An arginine on a short helix is the most distinctive residue of this site on HoxQ, a hydrogenase maturation factor from Rhodovulum sp. P5. In the starting model, an antibody Fv gathers its first light-chain loop around that side chain. All structures and effects here are computed by comparing predicted interfaces, and none is measured.

Target sequence: MVLSLLAELARHLDHLALTGEPAAIDLRSLPITPQGRERLEATLGRGEVTATIQSGGRSEVAETAYPGLWWVRHLGAGDRLLTERLEIATVPEALAAAPADIAAASARLAATLNALSEGEETHVTS

Starting Fv: VH: EVQLVQSGAEVKKPGASVKVSCKASGFFFTSGYTHWVRQRPGQGLEWIGWIDSSDGKTMFDPKFQGKARITVDASISTAYLELSRLRSDDTAVYYCSRSLLAYWGQGTLVTVSS VL: AVVMTQTPLSLPVTLGQPASISCKSSQSLLDGDDPAILNWFQQRPGQSPKRLIYLVSNRSSGVPDRFSGSGSGTDFTLKISRVEAEDLGVYYCWQGLNDQGTFGQGTKLEIK

A model of the two together, with the target as the first chain:
């Protein structure tokens, strides 16, 4: 299992390098044993980047020793593991700002700039 | 950066219990094995067992079955080794380790003396 | 349970010369198509063990290329192509077949 999974990861990483096309592998959907997961983790190693995202739960993102290959976990209540996957991408989806959010943020910042340029007044009664 | 930081040295009397902690910092605590390893003075390494942080399942070397307990508190990224009915030959340095023994704690000296 | 037998238990060396340490398991460590869980460790006096080699032949990050591992089945070898002063200490093999673990007895590498 582990060698075949590594081979698939290698193909995805090559595809990312050539085309920019991302991929992901859901480890919870695979018949991987705990020992197999341990072998996989040891082989992929660790890179320089980690992130924790706090929202309605907790997400953990860690770069492997292979740039473009990311370990991504989503945790629920009591830190119960809900999902675990390997993402093959320049930046994992969980860390990327969505285009709609960027557009909204641009509009908000423009409004803030406009208010500041006009000498925005503080509310004295509200 | 992955770091394993263990609790401080312990001095115990025979018959007591001890609980050693191993706090992980960095990614991957919620999956994978935390291993515990013993080294008695002047002797080699002895594997005690592991705990799978994801579900709390454990495995032990038979000579530690019933002597050692391994638990986790995932909310603080910490694994524990508890030794019961301590004897003088339980005097040793106890290590935690993760990721197929790639990362090691600094060790915890447990001294059992009357 | 799997027993790991290291030879020699003491290995006097001359700096600059090669060294070889053997580990034999009481049963085959073959595990289907997956790499055998057979690791090598170095322990310097007063320090925690340091993993040198994992899954038979893979060097851990930061380990010099003068260290190499090989073997299959029941017979495994750690080689140091040229021993340096920093290599002195005790070396252990470890196996992880069937979610269990066993260390070898250790091999003390010391100056002749």
């Amino acid at each position: 299992m582990v060698l075949s999974l590594l081979a698939e990861l290698a193909r995805h990483l090559d595809h990312l390098a050539l085309t920019g096309e991302p991929a992901a592998i859901d480890l919870r959907s695979l018949p991987i044993t705990p020992q197999g997961r341990e072998r996989l983790e040891a082989t992929l190693g660790r890179g320089e980047v980690t992130a924790t995202i706090q929202s309605g739960g907790r997400s953990e993102v860690a770069e492997t020793a292979y740039p473009g290959l990311w370990w991504v976990r989503h945790l629920g209540a009591g830190d119960r593991l809900l999902t675990e996957r390997l993402e093959i991408a320049t930046v994992p989806e969980a860390l990327a700002a969505a285009p709609a959010d960027i557009a909204a943020a641009s509009a908000r910042l423009a409004a803030t700039l406009n208010a500041l340029s006009e000498g925005e007044e503080t509310h004295v009664t509200s | 950066e992955v770091q394993l930081v263990q609790s401080g040295a312990e001095v115990k009397k025979p018959g007591a219990s001890v609980k050693v902690s191993c706090k992980a910092s960095g990614f991957f605590f919620t999956s994978g094995y935390t291993h515990w390893v013993r080294q008695r003075p002047g002797q080699g390494l002895e594997w005690i067992g592991w705990i799978d942080s994801s579900d709390g399942k454990t495995m032990f070397d038979p000579k530690f079955q019933g002597k050692a307990r391994i638990t986790v508190d995932a909310s603080i990224s910490t694994a524990y080794l508890e030794l019961s009915r301590l004897r003088s030959d339980d005097t040793a340095v106890y290590y935690c380790s993760r990721s197929l023994l790639a990362y090691w704690g600094q060790g915890t000296l447990v001294t059992v003396s009357s | 349970a799997v027993v790991m037998t290291q030879t020699p238990l003491s290995l006097p060396v001359t700096l600059g010369q090669p060294a070889s340490i053997s580990c034999k398991s009481s049963q085959s460590l073959l595990d289907g198509d997956d790499p055998a869980i057979l690791n090598w460790f170095q322990q310097r006096p007063g320090q925690s063990p340091k993993r040198l080699i994992y899954l038979v032949s893979n060097r851990s990050s930061g380990v010099p290329d003068r260290f190499s591992g090989s073997g299959s089945g029941t017979d495994f070898t750690l080689k140091i192509s040229r021993v340096e002063a920093e290599d002195l200490g005790v070396y252990y093999c470890w196996q992880g077949l069937n979610d269990q673990g066993t260390f070898g007895q250790g091999t003390k590498l010391e100056i002749k």

Numbering is sequential along each chain. The arginine is target Arg39, paired with light-chain Asp31 and Asp34. The heavy chain covers target Pro34 and Glu38 on the same helix and reaches strands carrying Trp71 and Arg73. Each trial modifies the parent, the best design so far.

In the first trial, heavy-chain Tyr33Gly comes out behind in the prediction. The tyrosine lies against target Pro34 and Glu38, with a backbone hydrogen bond to the latter, whereas glycine only grazes Glu38. New hydrogen bonds elsewhere apparently cannot make up for the missing ring.

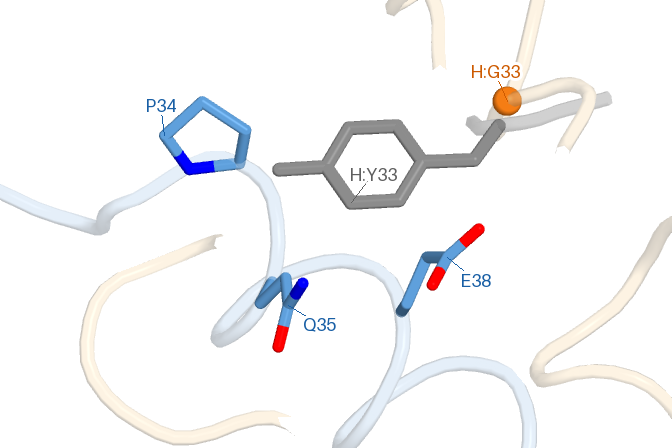
Heavy-chain Tyr33Gly, with the old side chain gray, the new orange, and target Pro34, Gln35 and Glu38 blue. Each close-up shows one of several predicted models, with close polar atoms joined by dashes; the text counts only contacts that most of the models share.

Light-chain Gly96Tyr is predicted to be advantageous. Glycine offers only a backbone hydrogen bond to target Gln35; tyrosine rests against Gln35 and Glu38 and hydrogen-bonds to Glu38. Its ring probably fills vacant space beside the helix. This variant becomes the parent.

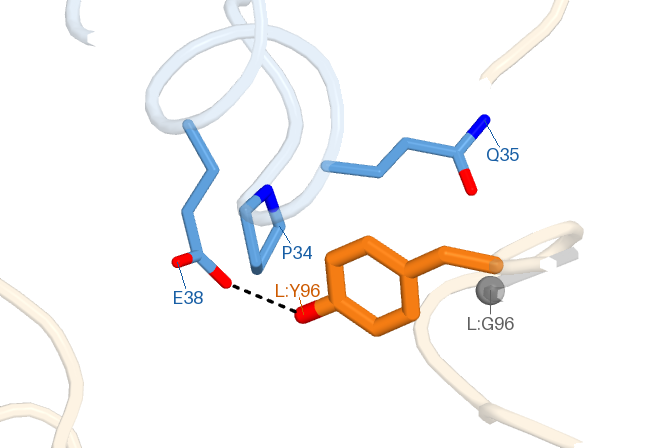
Light-chain Gly96Tyr beside target Pro34, Gln35 and Glu38.

With heavy-chain Gly32Pro + Ser54Asp, predicted binding is improved. Aspartate trades the serine's contact with target Leu81 for a salt bridge to target Arg73. Proline brushes target Arg37, where glycine had no lasting contact, and may stiffen the loop. Their contributions cannot be separated, and both are carried forward.

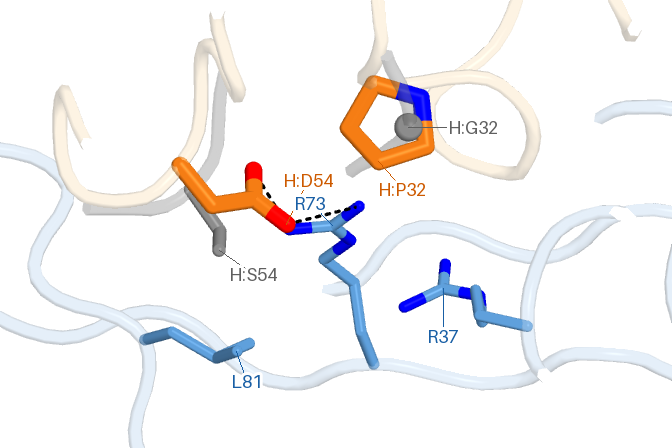
Heavy-chain Gly32Pro + Ser54Asp with target Arg37, Arg73 and Leu81.

Light-chain Leu97Asn + Asn98Gln leaves predicted binding essentially unchanged. Position 97 only skims target Gln35 before and after, and position 98 gives up its backbone hydrogen bond to that residue. Both seem peripheral, and the parent stays.

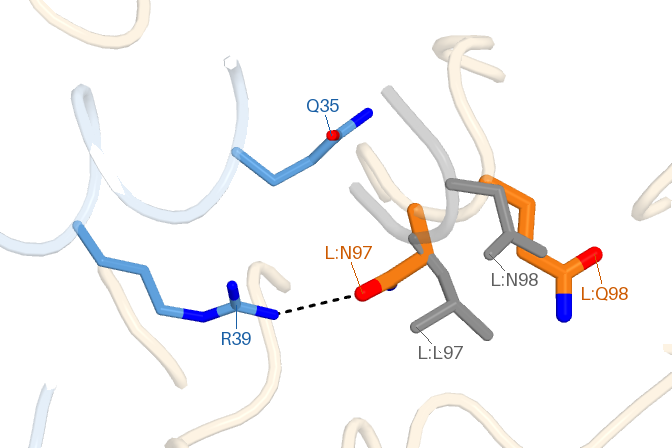
Light-chain Leu97Asn + Asn98Gln near target Gln35 and Arg39.

Heavy-chain Tyr33Ser + light-chain Tyr54Leu + light-chain Tyr96Val is predicted to be severely damaging. In the parent these tyrosines cover target Pro34, Gln35, Arg37, Glu38 and Ala42. The variant cannot be placed reliably on the target, so there are no new contacts to inspect and no single replacement to blame.

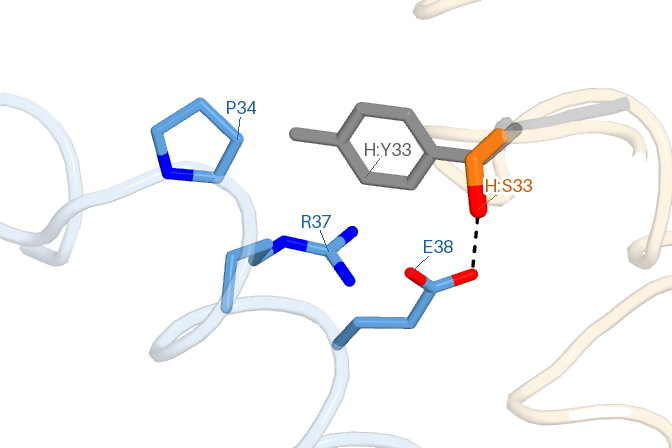
Heavy-chain Tyr33Ser with target Pro34, Arg37 and Glu38.

The reversion light-chain Tyr96Gly is predicted to destabilize the complex greatly. Glycine recovers its backbone hydrogen bond to target Gln35, but the ring's packing and its bond to target Glu38 disappear. Light-chain Asp34 also loses its salt bridge to target Arg39, suggesting that the tyrosine helps seat the neighbouring loop.

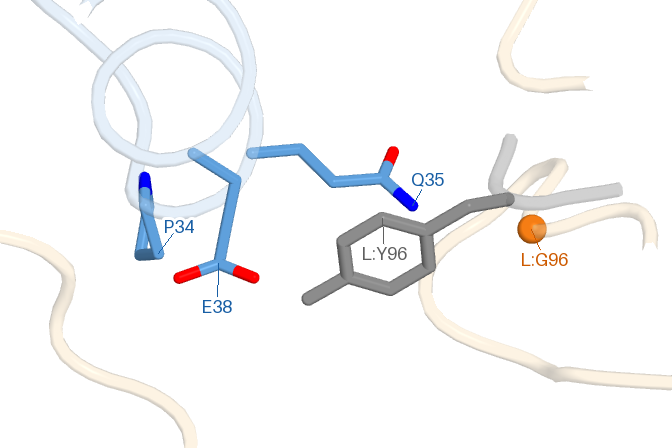
Light-chain Tyr96Gly beside target Pro34, Gln35 and Glu38.

Heavy-chain Tyr33Phe + heavy-chain Asp54Ser + light-chain Asp34Thr comes out far behind in the prediction. Phenylalanine keeps the tyrosine's packing, but serine drops the salt bridge to target Arg73. Threonine loses both the bridge to target Arg39 and the hydrogen bonds to the target's amino-terminal backbone. The missing carboxylates are the likelier cause, though neither is tested alone.

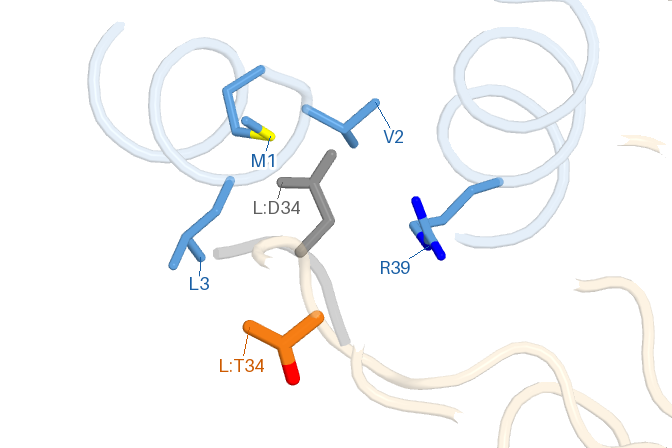
Light-chain Asp34Thr with target Met1, Val2, Leu3 and Arg39.

Light-chain Leu97Ile is predicted to be tolerated, without a gain that would displace the parent. Either isomer makes only glancing contact with target Gln35, so the change in branching probably has little to act on.

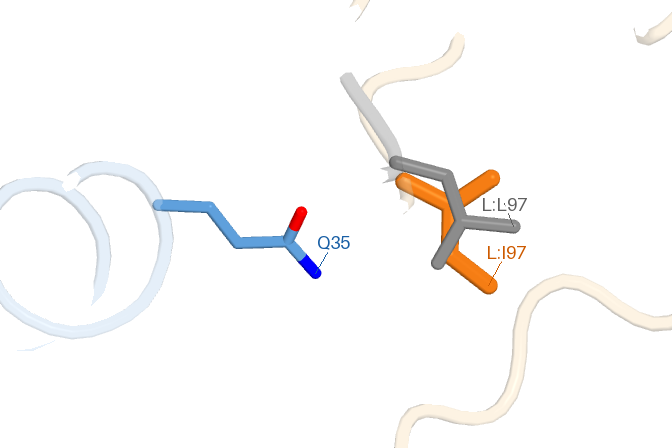
Light-chain Leu97Ile near target Gln35.

The combination heavy-chain Thr30Ala + heavy-chain Ser53Glu + light-chain Asp99Gly is predicted to stabilize the complex. Alanine keeps the threonine's contact with target Trp71, adds one with Glu41, and hydrogen-bonds through its backbone to Arg37. Heavy-chain Ser31 and Ser99 also gain hydrogen bonds to target Glu41. Position 53 has no persistent contact either way, while glycine gives up packing on target Pro34 but retains a backbone bond to Gln35. Closer seating of the first heavy-chain loop is a plausible explanation, and all three replacements enter the parent.

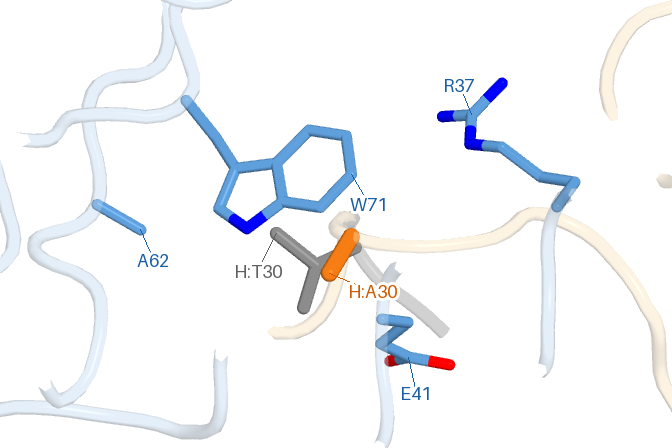
Heavy-chain Thr30Ala among target Arg37, Glu41, Ala62 and Trp71.

Predicted binding is about the same after heavy-chain Phe29Trp + Ala30Val. Phenylalanine hardly reaches target Arg73, whereas tryptophan spreads over target Glu60, Ala62, Trp71, Val72 and Arg73 and hydrogen-bonds to Glu60. Valine preserves the alanine's contacts. Lost hydrogen bonds from heavy-chain Ser99 and light-chain Tyr96 may offset the extra packing, and the parent stays.

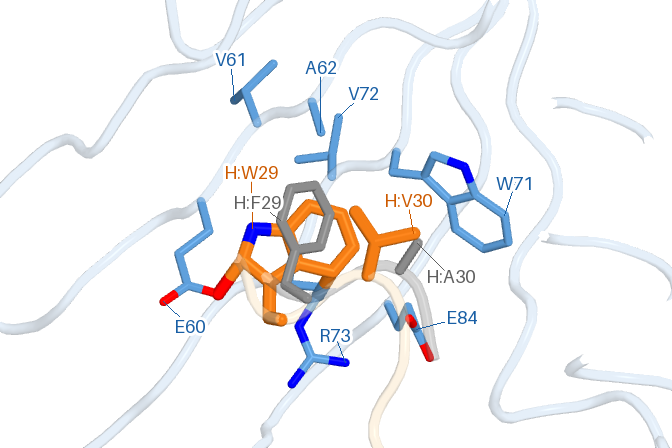
Heavy-chain Phe29Trp + Ala30Val with target Glu60, Ala62, Trp71 and Arg73.

For heavy-chain Asp54Ala + light-chain Pro35Leu + light-chain Gly99His, predicted binding is sharply reduced. Alanine loses hold of target Arg73 and Leu81. Leucine keeps the backbone hydrogen bond to target Arg39 but lacks the proline's packing against it and Leu3. Histidine exchanges a backbone bond for packing on target Pro34 and Gln35. Weakened contact with both arginines could account for the decline.

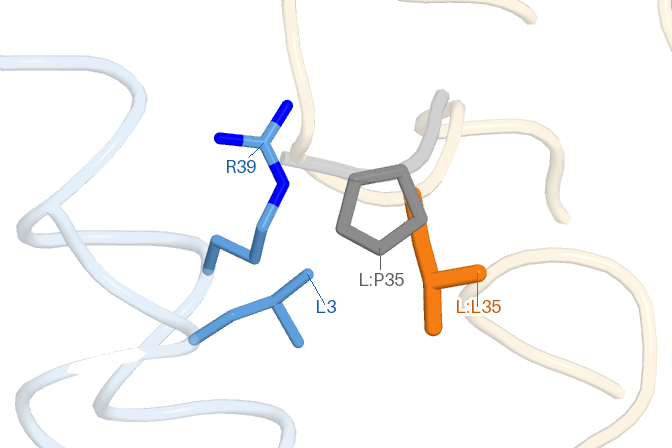
Light-chain Pro35Leu beside target Leu3 and Arg39.

A large drop in predicted binding follows heavy-chain Phe27Ala + heavy-chain Ser31Tyr + light-chain Tyr96Asn. Alanine abandons the phenylalanine's patch on target Thr50, Val61 and Ala62, making a backbone bond to Arg46 instead. The new tyrosine touches target Glu41 and Arg46 but lacks the serine's hydrogen bond. Asparagine still hydrogen-bonds to target Glu38 without packing against it, so that bond alone does not rescue this combination.

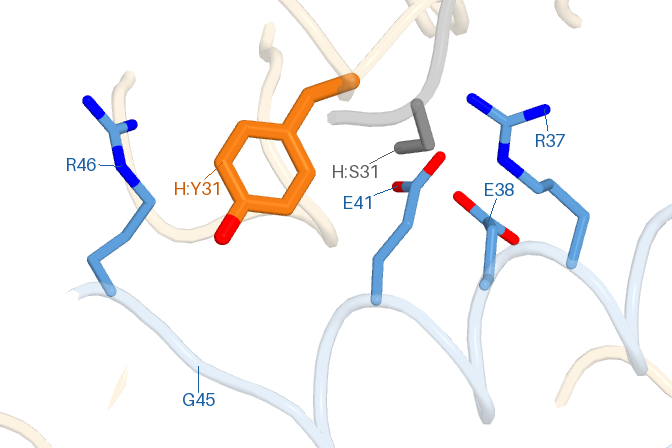
Heavy-chain Ser31Tyr with target Arg37, Glu38, Glu41 and Arg46.

Light-chain Tyr96Gly, tried on the current parent, is predicted to be strongly damaging. Glycine makes only faint contact with target Gln35 and none with Glu38. Light-chain Asp31 and Gly99 lose hydrogen bonds to Gln35, and light-chain Asp34 again loses its bridge to target Arg39. This reinforces the idea that the ring supports contacts beyond its own.

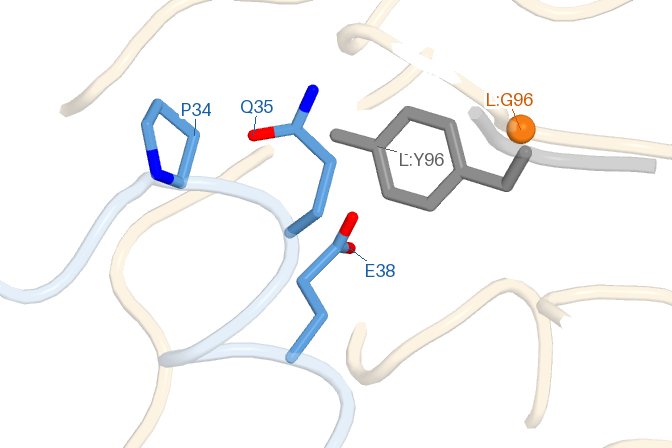
Light-chain Tyr96Gly with target Pro34, Gln35 and Glu38.

Heavy-chain Asp54Ser + light-chain Gly99Asp comes out behind in the prediction. The restored light-chain aspartate regains packing on target Pro34 and extra hydrogen bonding to Gln35, while serine forfeits target Arg73 and Leu81. The lost salt bridge is the more visible cost, although an aspartate near target Glu38 might carry its own penalty.

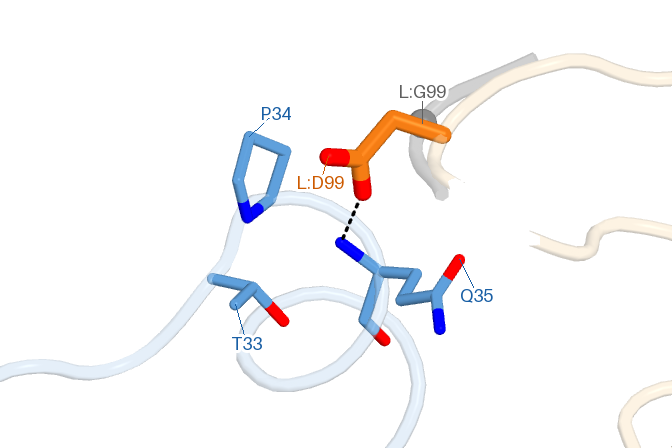
Light-chain Gly99Asp beside target Thr33, Pro34 and Gln35.

Heavy-chain Ala30Thr + Tyr33Arg is predicted to destabilize the complex severely. Threonine keeps the packing on target Glu41 and Trp71 but loses the backbone bond to Arg37. Arginine forms a salt bridge with target Glu38, at the expense of the ring's packing on Pro34, Arg37 and Glu38; heavy-chain His35 and Trp50 lose contacts too. Since threonine served at position 30 in earlier parents, I suspect the missing ring matters more.

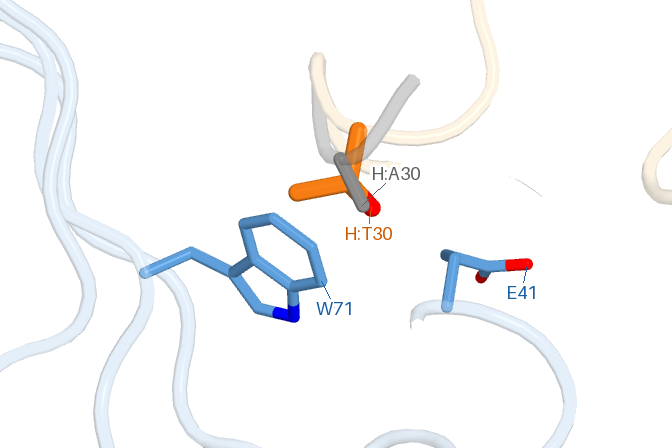
Heavy-chain Ala30Thr next to target Glu41 and Trp71.

With heavy-chain Asp54Glu + light-chain Tyr54Leu + light-chain Tyr96Thr, predicted binding is greatly reduced. No dependable binding arrangement emerges, so whether glutamate could maintain the bridge to target Arg73 is unknown. Removing the rings from target Gln35, Glu38 and Ala42 may be enough, given the cost of losing light-chain Tyr96 alone.

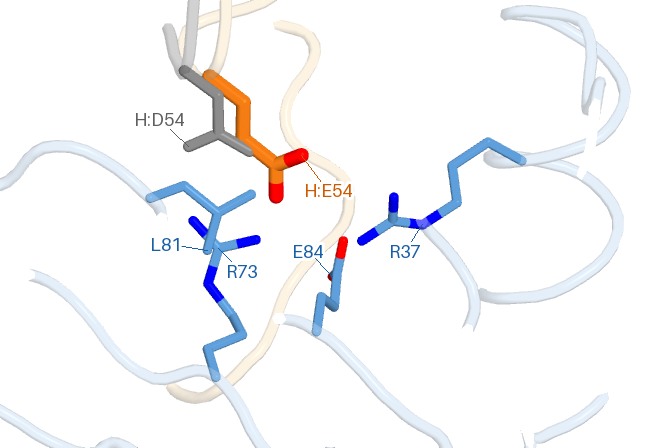
Heavy-chain Asp54Glu, laid onto the parent's pose, with target Arg37, Arg73, Leu81 and Glu84.

Light-chain Asp34Arg + Asn98Lys is predicted to be damaging. Arginine replaces a salt bridge with a like charge near target Arg39 and loses the hydrogen bonds to the backbone of target Val2 and Leu3. Light-chain Asp33 moves in on Val2 and Arg39, perhaps softening the loss. Position 98 remains marginal, so the charge reversal is the likelier cause.

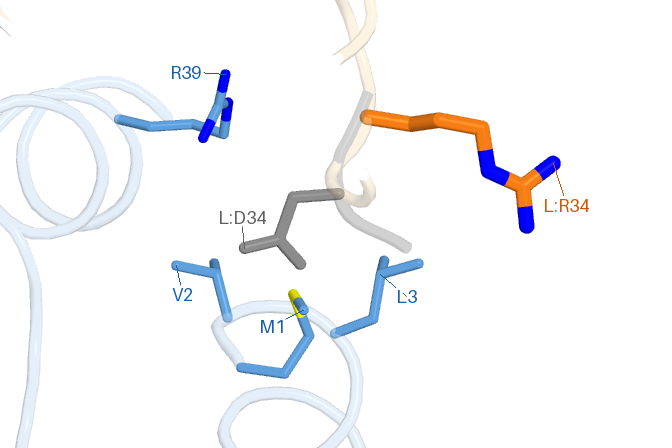
Light-chain Asp34Arg with target Met1, Val2, Leu3 and Arg39.

The best design carries heavy-chain Thr30Ala + Gly32Pro + Ser53Glu + Ser54Asp and light-chain Gly96Tyr + Asp99Gly. It comes out far ahead of the start in the prediction, with a confidently modelled interface.

Final Fv: VH: EVQLVQSGAEVKKPGASVKVSCKASGFFFASPYTHWVRQRPGQGLEWIGWIDEDDGKTMFDPKFQGKARITVDASISTAYLELSRLRSDDTAVYYCSRSLLAYWGQGTLVTVSS VL: AVVMTQTPLSLPVTLGQPASISCKSSQSLLDGDDPAILNWFQQRPGQSPKRLIYLVSNRSSGVPDRFSGSGSGTDFTLKISRVEAEDLGVYYCWQYLNGQGTFGQGTKLEIK

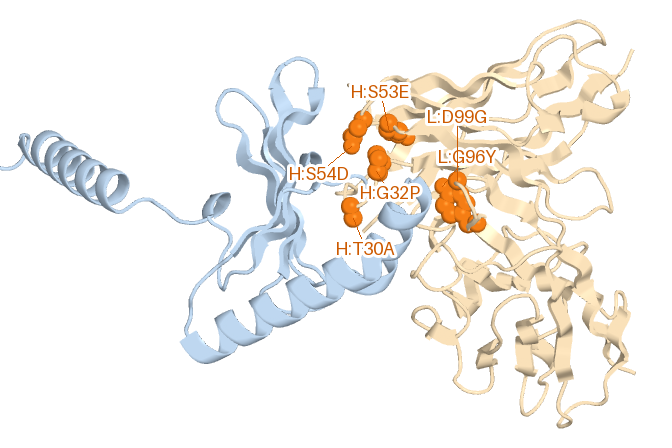
The final complex, with the target pale blue, the binder pale orange, and side chains that differ from the start as orange spheres.

The predictions favor a binder that covers the target helix around Gln35 and Glu38 with aromatic rings and meets the arginines with carboxylates. The firmest evidence, from single replacements, supports tyrosine at light-chain 96 and heavy-chain 33. Combined replacements and contacts also point to light-chain Asp34 against target Arg39 and the amino terminus, and heavy-chain Asp54 against target Arg73. Light-chain Asp31, Pro35 and Tyr54 and heavy-chain Phe27 supply further contacts, though their individual worth is unresolved.

Heavy-chain 30 to 32 fit the target's Arg37 and Glu41 with alanine, serine and proline, while light-chain 97 and 98 appear permissive. The changes to avoid are stripping the central tyrosines, removing the aspartates that meet the arginines, and placing positive charge beside target Arg39. In these models, an added salt bridge or a larger contact patch does not by itself improve predicted binding when established contacts along the helix are lost.